# Nanobody mutations at the surface of a phage adapter

A tryptophan stands out on one face of our target, a phage head-tail adapter protein from Rhodobacterales. Around it, strands and loops offer a nanobody hydrophobic patches, charged side chains and exposed backbone.

Target sequence: MKIGNLRDLVTFQRRGATDDGYGNVTSGDWADIEIDDQPLTVWADMLERLGGEKLASGAQEASRAATIRVRRTDAVLDVTSSDRIAARGEYWNIRSIATVGRKGEVLEFLCEAGGPT

Starting nanobody: ELQLVESGGGLVQAGGSLTVSCAASGRTFSTRPLGWSRQAPGKERELVAGILANGATAYADSVKGRFTISRDNAKNTLYLQMNSLKPEDTAMYYCAASKGESLGTSWSLDDAYWGQGTQVTVSG

A model of the two together, with the target as the first chain:
Amino acid sequence: MKIGNLRDLVTFQRRGATDDGYGNVTSGDWADIEIDDQPLTVWADMLERLGGEKLASGAQEASRAATIRVRRTDAVLDVTSSDRIAARGEYWNIRSIATVGRKGEVLEFLCEAGGPT
Amino acid sequence: ELQLVESGGGLVQAGGSLTVSCAASGRTFSTRPLGWSRQAPGKERELVAGILANGATAYADSVKGRFTISRDNAKNTLYLQMNSLKPEDTAMYYCAASKGESLGTSWSLDDAYWGQGTQVTVSG
């Protein structure tokens, strides 16, 4: 498929659990980021097999790497490197976020698969 | 294997509405991510809409605001409601279902069964 190679449905998640009423973030569960009470789920172009390429720091972790590209929207622009992406049955930690494309129409997430706990 | 049968295609005037549907043969959709793609003559197949088991939806920009994907688990049927149709929406519409059941919040179309399609033609 060639429509921007968007072949994956992915969901952005944020560590939340912010329910102590004092503004403290408890070390809480991950939850879907919601826009208008709907999960932030988007089509994405996801490429694995970049896991052998080392991160800019030269470290190579035991986890796999992926590039996840989505169309730029206001909702996705709010995502930060403290958020994570559910994709292909796994959770992916966000290491960097770049605006790409000739008109800046794409957000590219450099990600690593997290192991279980 | 899961067999998918699309129906409801046809000829419709520009600005009109149409619903296409997809039923699974002998198996349930209930925990599978589902989706629609389309292919116009001479063009590559393009993604249209997807729905995860938890009800989360996503749409291609070209149809957002005009098309609605939904599922009816009791009838084991996937729907695509298409409103404000344009001649550019003319295509063969294909249903997709995840090969494995997934309760997660993600899905890859590389892991999908596909139907044979139903033709939608928008005259204008």

Every structure and binding outcome here is a computed prediction, untested by experiment. Numbering runs sequentially along each chain and follows no antibody convention.

At the start, the binder's CDR3 loop lies along target residues R7 to T11, CDR2 covers the target's P39 to W43, and the framework reaches target L6, W43 and R71. Each candidate is compared with its parent, the best design so far.

## L to Y at position 109

Q: L109 in CDR3 rests against target R7 and W43 and shares a backbone hydrogen bond with R7. What does tyrosine do here?

A: Predicted binding is weaker, and the candidate cannot be placed reliably. The larger, rigid ring may fit poorly beside target W43.

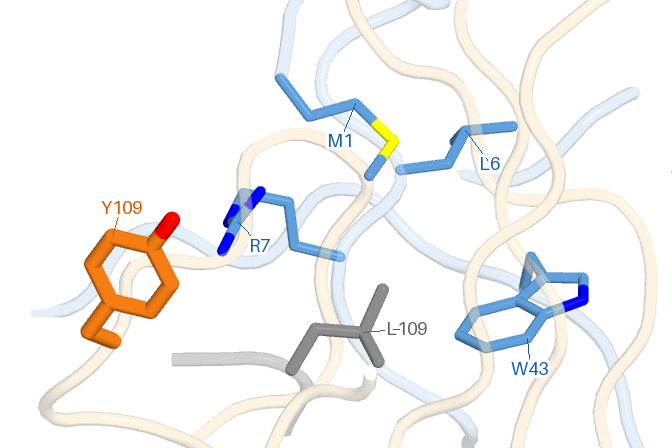
L to Y at position 109 is laid onto the parent's pose, with the old side chain gray, the new one orange, and target L6, R7 and W43 blue. In every panel, a dashed line is a polar contact in that particular model; the discussion ignores those that don't recur across predictions.

## A to T at position 56

Q: A56 in CDR2 sits against target P39 and T41. How does threonine compare?

A: It weakens predicted binding. No dependable pose emerges, but a branched side chain plausibly crowds a spot suited to a methyl group.

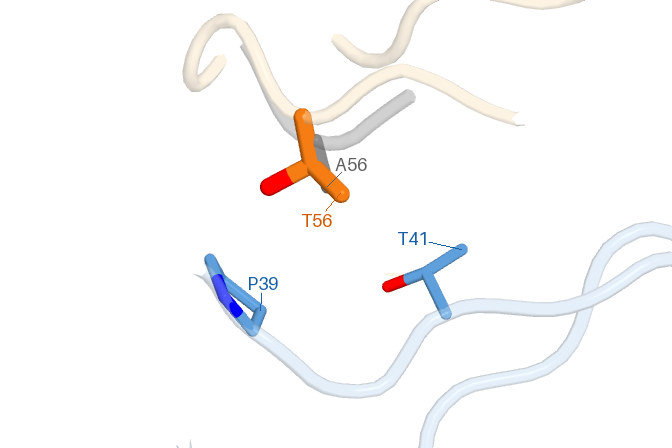
A to T at position 56 appears beside target P39 and T41.

## S to M at position 106, D to E at position 110

Q: In CDR3, S106 touches target A86 and A87 and hydrogen-bonds to the backbone of R88 and G89, while binder D110 forms a salt bridge with target R7. What if both grow longer?

A: Predicted binding is far weaker, and the pose is uncertain. Methionine lacks serine's hydroxyl, a likely cost, though the two mutations cannot be judged separately.

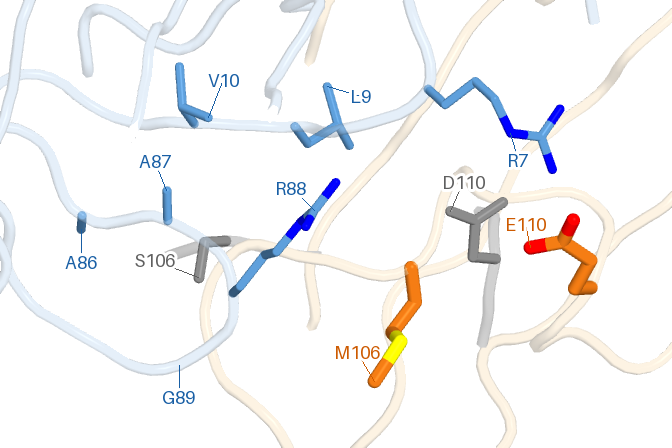
S to M at position 106 and D to E at position 110 are laid onto the parent's pose near target R7 and A86 to G89.

## L to D at position 52, Y to W at position 59

Q: In CDR2, L52 leans on target L9 and T41, and Y59 grazes target W43. What follows from aspartate and tryptophan?

A: The pair makes predicted binding much weaker, with no clear placement. A charge against target L9 is probably costly, and the bulkier ring may contribute.

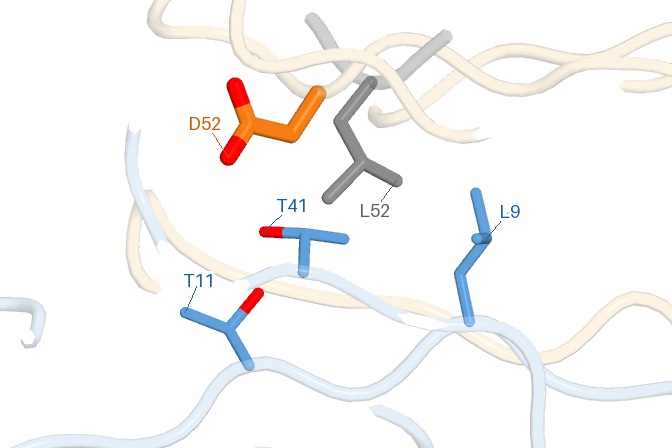
L to D at position 52 is shown with target L9, T11 and T41.

## W to G at position 107

Q: W107 in CDR3 lies against target L9, and their backbones share a hydrogen bond. What happens without the side chain?

A: Predicted binding is stronger, and this candidate becomes the parent. The backbone bond survives. Binder D110 now rests on target R7 and forms a salt bridge with R88, though it nears the like-charged D8. Binder L47 and L109 lose their packing against target L6 and R7, respectively. Glycine's flexibility may let the loop settle more comfortably along the strand.

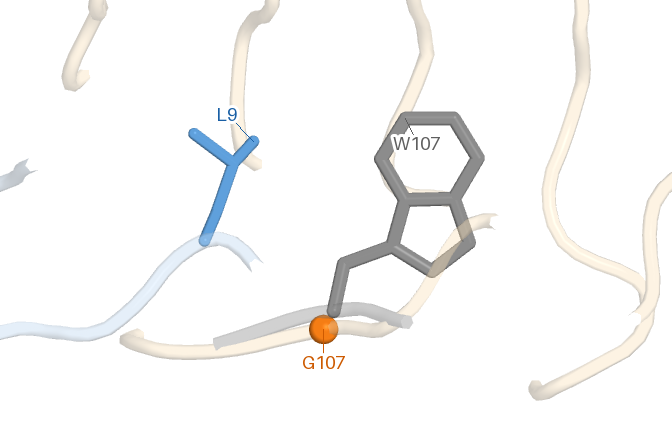
W to G at position 107 is shown beside target L9.

## G to S at position 107

Q: Binder G107 holds target L9 through its backbone alone. How does serine fare?

A: Far weaker binding is predicted, without a trustworthy pose. Size alone cannot explain this, since tryptophan keeps the backbone bond here. The loop may prefer a shape that glycine adopts most easily.

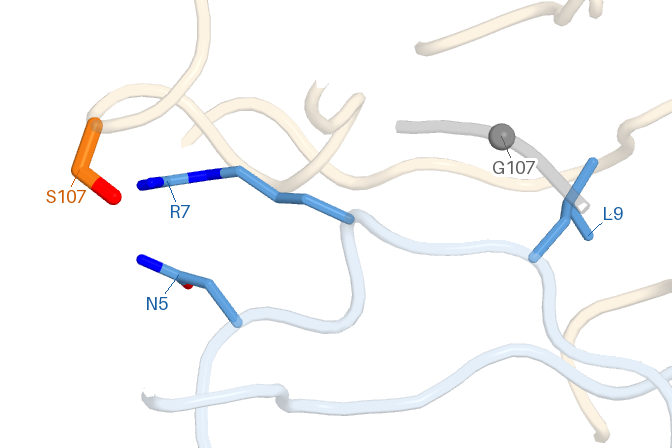
G to S at position 107 is laid onto the parent's pose near target N5, R7 and L9.

## N to Y at position 54, G to A at position 107

Q: N54 in CDR2 has no lasting target contact, and binder G107 bonds to the backbone of target L9. What do tyrosine and alanine bring?

A: Predicted binding weakens. Binder Y54 hydrogen-bonds to target D32 and touches P39, and binder A107 keeps its backbone bond while packing against target L9. However, binder D110 loses its salt bridge to target R88. Giving up glycine may outweigh the added contacts, but neither mutation is tested alone.

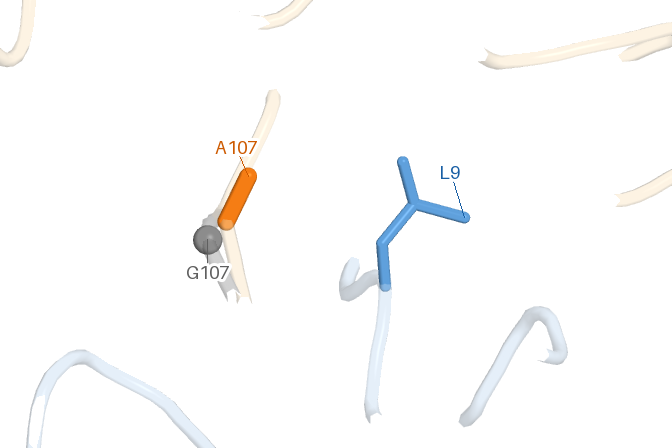
G to A at position 107 appears next to target L9.

## T to H at position 105, D to A at position 110

Q: Binder T105 touches target T11 and makes a backbone hydrogen bond to it. Binder D110 meets target R7 and pairs with R88, close to D8. What about histidine and alanine?

A: Together they strengthen predicted binding, and both carry forward. H105 keeps the backbone bond, and also touches and hydrogen-bonds to target D32. A110 still rests on target R7, giving up the salt bridge but removing a negative charge near target D8. The new bond, reduced repulsion or both could be responsible.

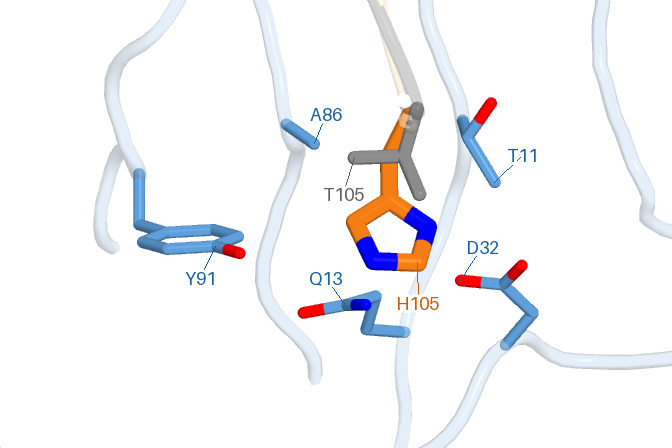
T to H at position 105 is shown among target T11, Q13, D32 and Y91.

## I to V at position 51, L to N at position 52

Q: In this parent's CDR2, I51 brushes target L9 and L52 presses against it. How do valine and asparagine compare?

A: Predicted binding is much weaker. Both contacts persist, so they do not explain the drop. Perhaps a polar amide is a poor partner for the target's leucine.

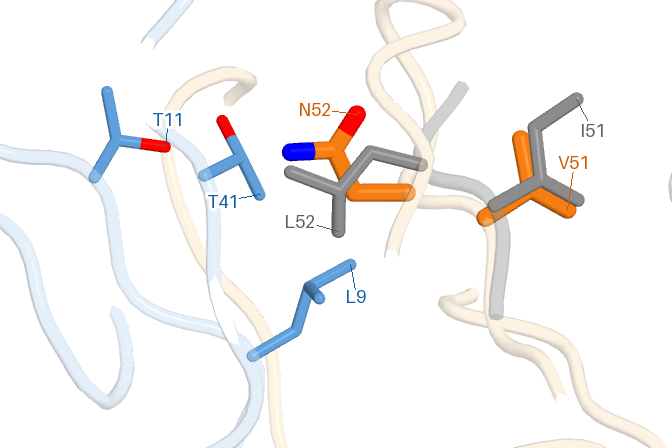
I to V at position 51 and L to N at position 52 appear with target L9, T11 and T41.

## S to V at position 106

Q: Binder S106 nestles against target A86 and A87, bonding to the backbone of R88 and G89. What does valine change?

A: This single mutation leaves predicted binding far weaker and the pose unresolved. Like methionine, valine adds bulk and removes the hydroxyl, suggesting that this target loop needs a small hydrogen-bonding partner.

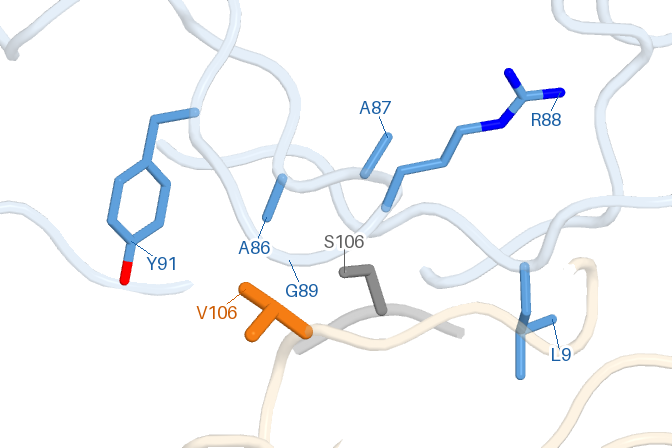
S to V at position 106 is shown beside target A86, A87, R88 and G89.

## T to L at position 57, L to H at position 103

Q: T57 in CDR2 only skims target T41, and L103 in CDR3 has no consistent partner. What comes of leucine and histidine?

A: Predicted binding is essentially unchanged, so the parent stays. L57 still skims target T41 and H103 finds no steady contact, consistent with both lying at the margin.

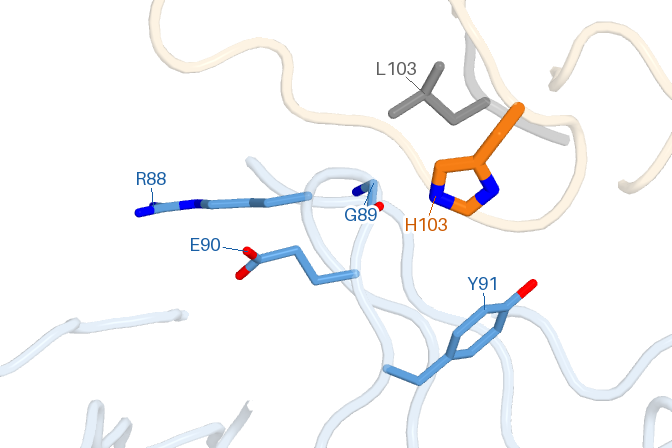
L to H at position 103 is drawn with target R88 to Y91.

## A to T at position 58, H to P at position 105

Q: A58 in CDR2 lies on target V42 and W43, with a backbone hydrogen bond to W43. Binder H105 bonds to target T11 and D32. What if they become threonine and proline?

A: Binding is predicted to be far weaker, with no reliable pose. Proline lacks a backbone amide hydrogen and could disrupt pairing with target T11, while threonine may crowd target W43. Either could account for the loss.

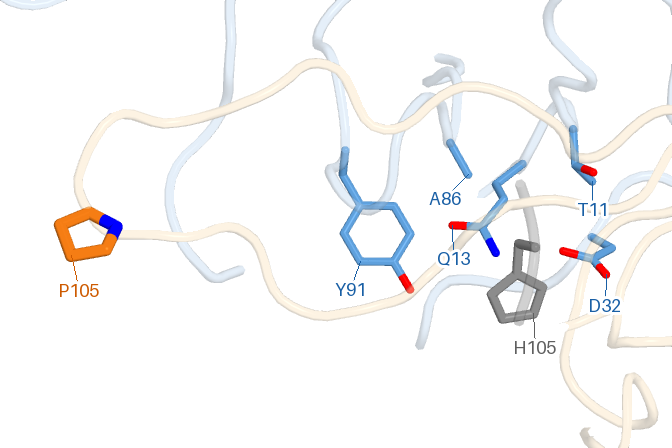
H to P at position 105 is laid onto the parent's pose near target T11, Q13 and D32.

## L to P at position 103, H to Y at position 105

Q: Binder L103 makes no steady contact, whereas H105 bonds to target T11 and D32. Where do proline and tyrosine leave us?

A: The result is weaker predicted binding. Y105 keeps the backbone bond and touches target D32, but lacks the hydrogen bond to it. That loss may matter, or P103, also without a partner, may stiffen the loop unfavorably.

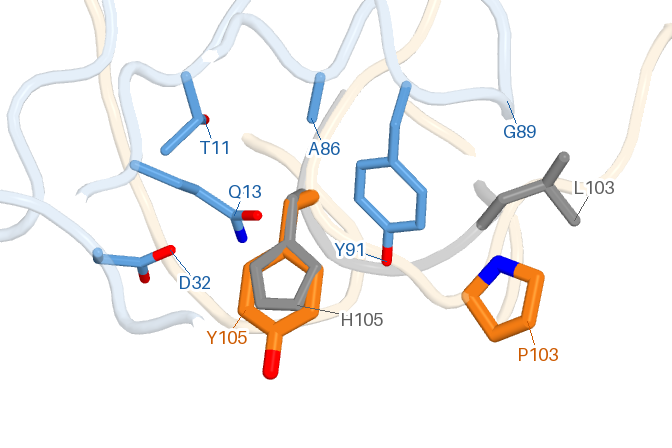
L to P at position 103 and H to Y at position 105 appear with target T11, D32 and G89.

## A to V at position 53, L to K at position 103

Q: Neither A53 in CDR2 nor L103 in CDR3 steadily touches the target. What do valine and lysine do?

A: Predicted binding grows stronger, and both mutations join the parent. Neither new residue gains a lasting contact, though binder L52 again meets target T41. A subtle shift of CDR2 is possible, but the contacts leave the cause open.

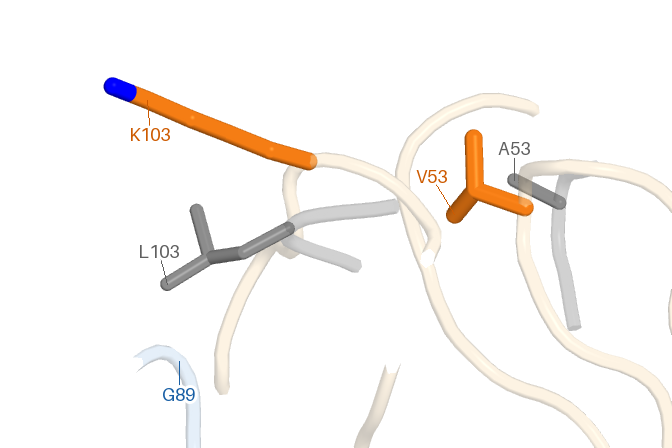
A to V at position 53 and L to K at position 103 are drawn with target G89.

## I to V at position 51, L to F at position 52

Q: Binder I51 grazes target L9, and binder L52 covers target L9 and T41. How do valine and phenylalanine fare?

A: They give much weaker predicted binding and no settled pose. The ring may be too bulky, although valine, present also in the asparagine candidate, could share the blame.

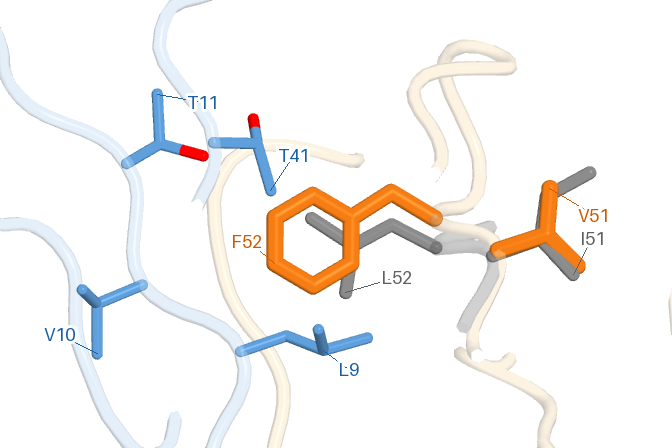
I to V at position 51 and L to F at position 52 are shown near target L9, V10, T11 and T41.

## The resulting design and what the target wants

The best design carries A to V at position 53, L to K at position 103, T to H at position 105, W to G at position 107 and D to A at position 110. Its predicted binding is far stronger than the starting nanobody's, and its interface is modelled with confidence.

Final nanobody: ELQLVESGGGLVQAGGSLTVSCAASGRTFSTRPLGWSRQAPGKERELVAGILVNGATAYADSVKGRFTISRDNAKNTLYLQMNSLKPEDTAMYYCAASKGESKGHSGSLADAYWGQGTQVTVSG

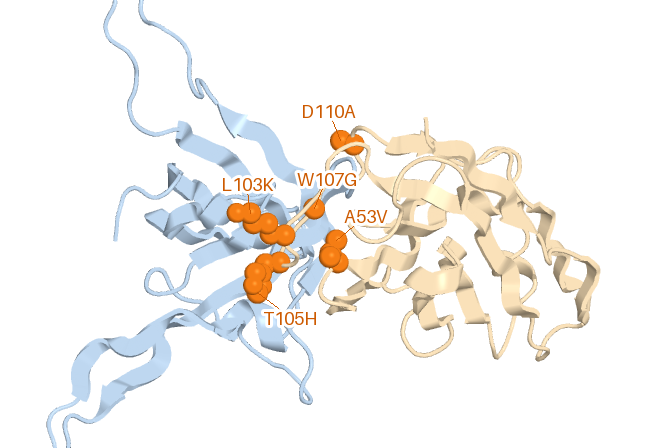
The whole final complex shows the target in pale blue and the binder in pale orange, with side chains that differ from the start as orange spheres.

The predictions favor a CDR3 whose backbone bonds along the target strand, with binder positions 105, 107 and 109 meeting target T11, L9 and R7. They prefer glycine at 107, leucine at 109 against target W43, and serine at 106 for the backbone of target R88 and G89. Histidine at 105, reaching target D32, is favored together with neutral alanine at 110. Binder S108 bonds to target D8, framework L47 rests on target R7 and W43, and framework D61 pairs with target R71, though none of these three is varied.

In CDR2, the predictions favor leucine at 52 against target L9 and T41, with small alanines at 56 and 58. Valine at 53 and CDR3's lysine at 103 help as a pair, for unclear reasons. The changes to avoid, some seen only alongside other mutations, are polar or aromatic residues at 52, proline at 105, loss of the hydroxyl at 106, and extra bulk at 56, 58, 107 or 109.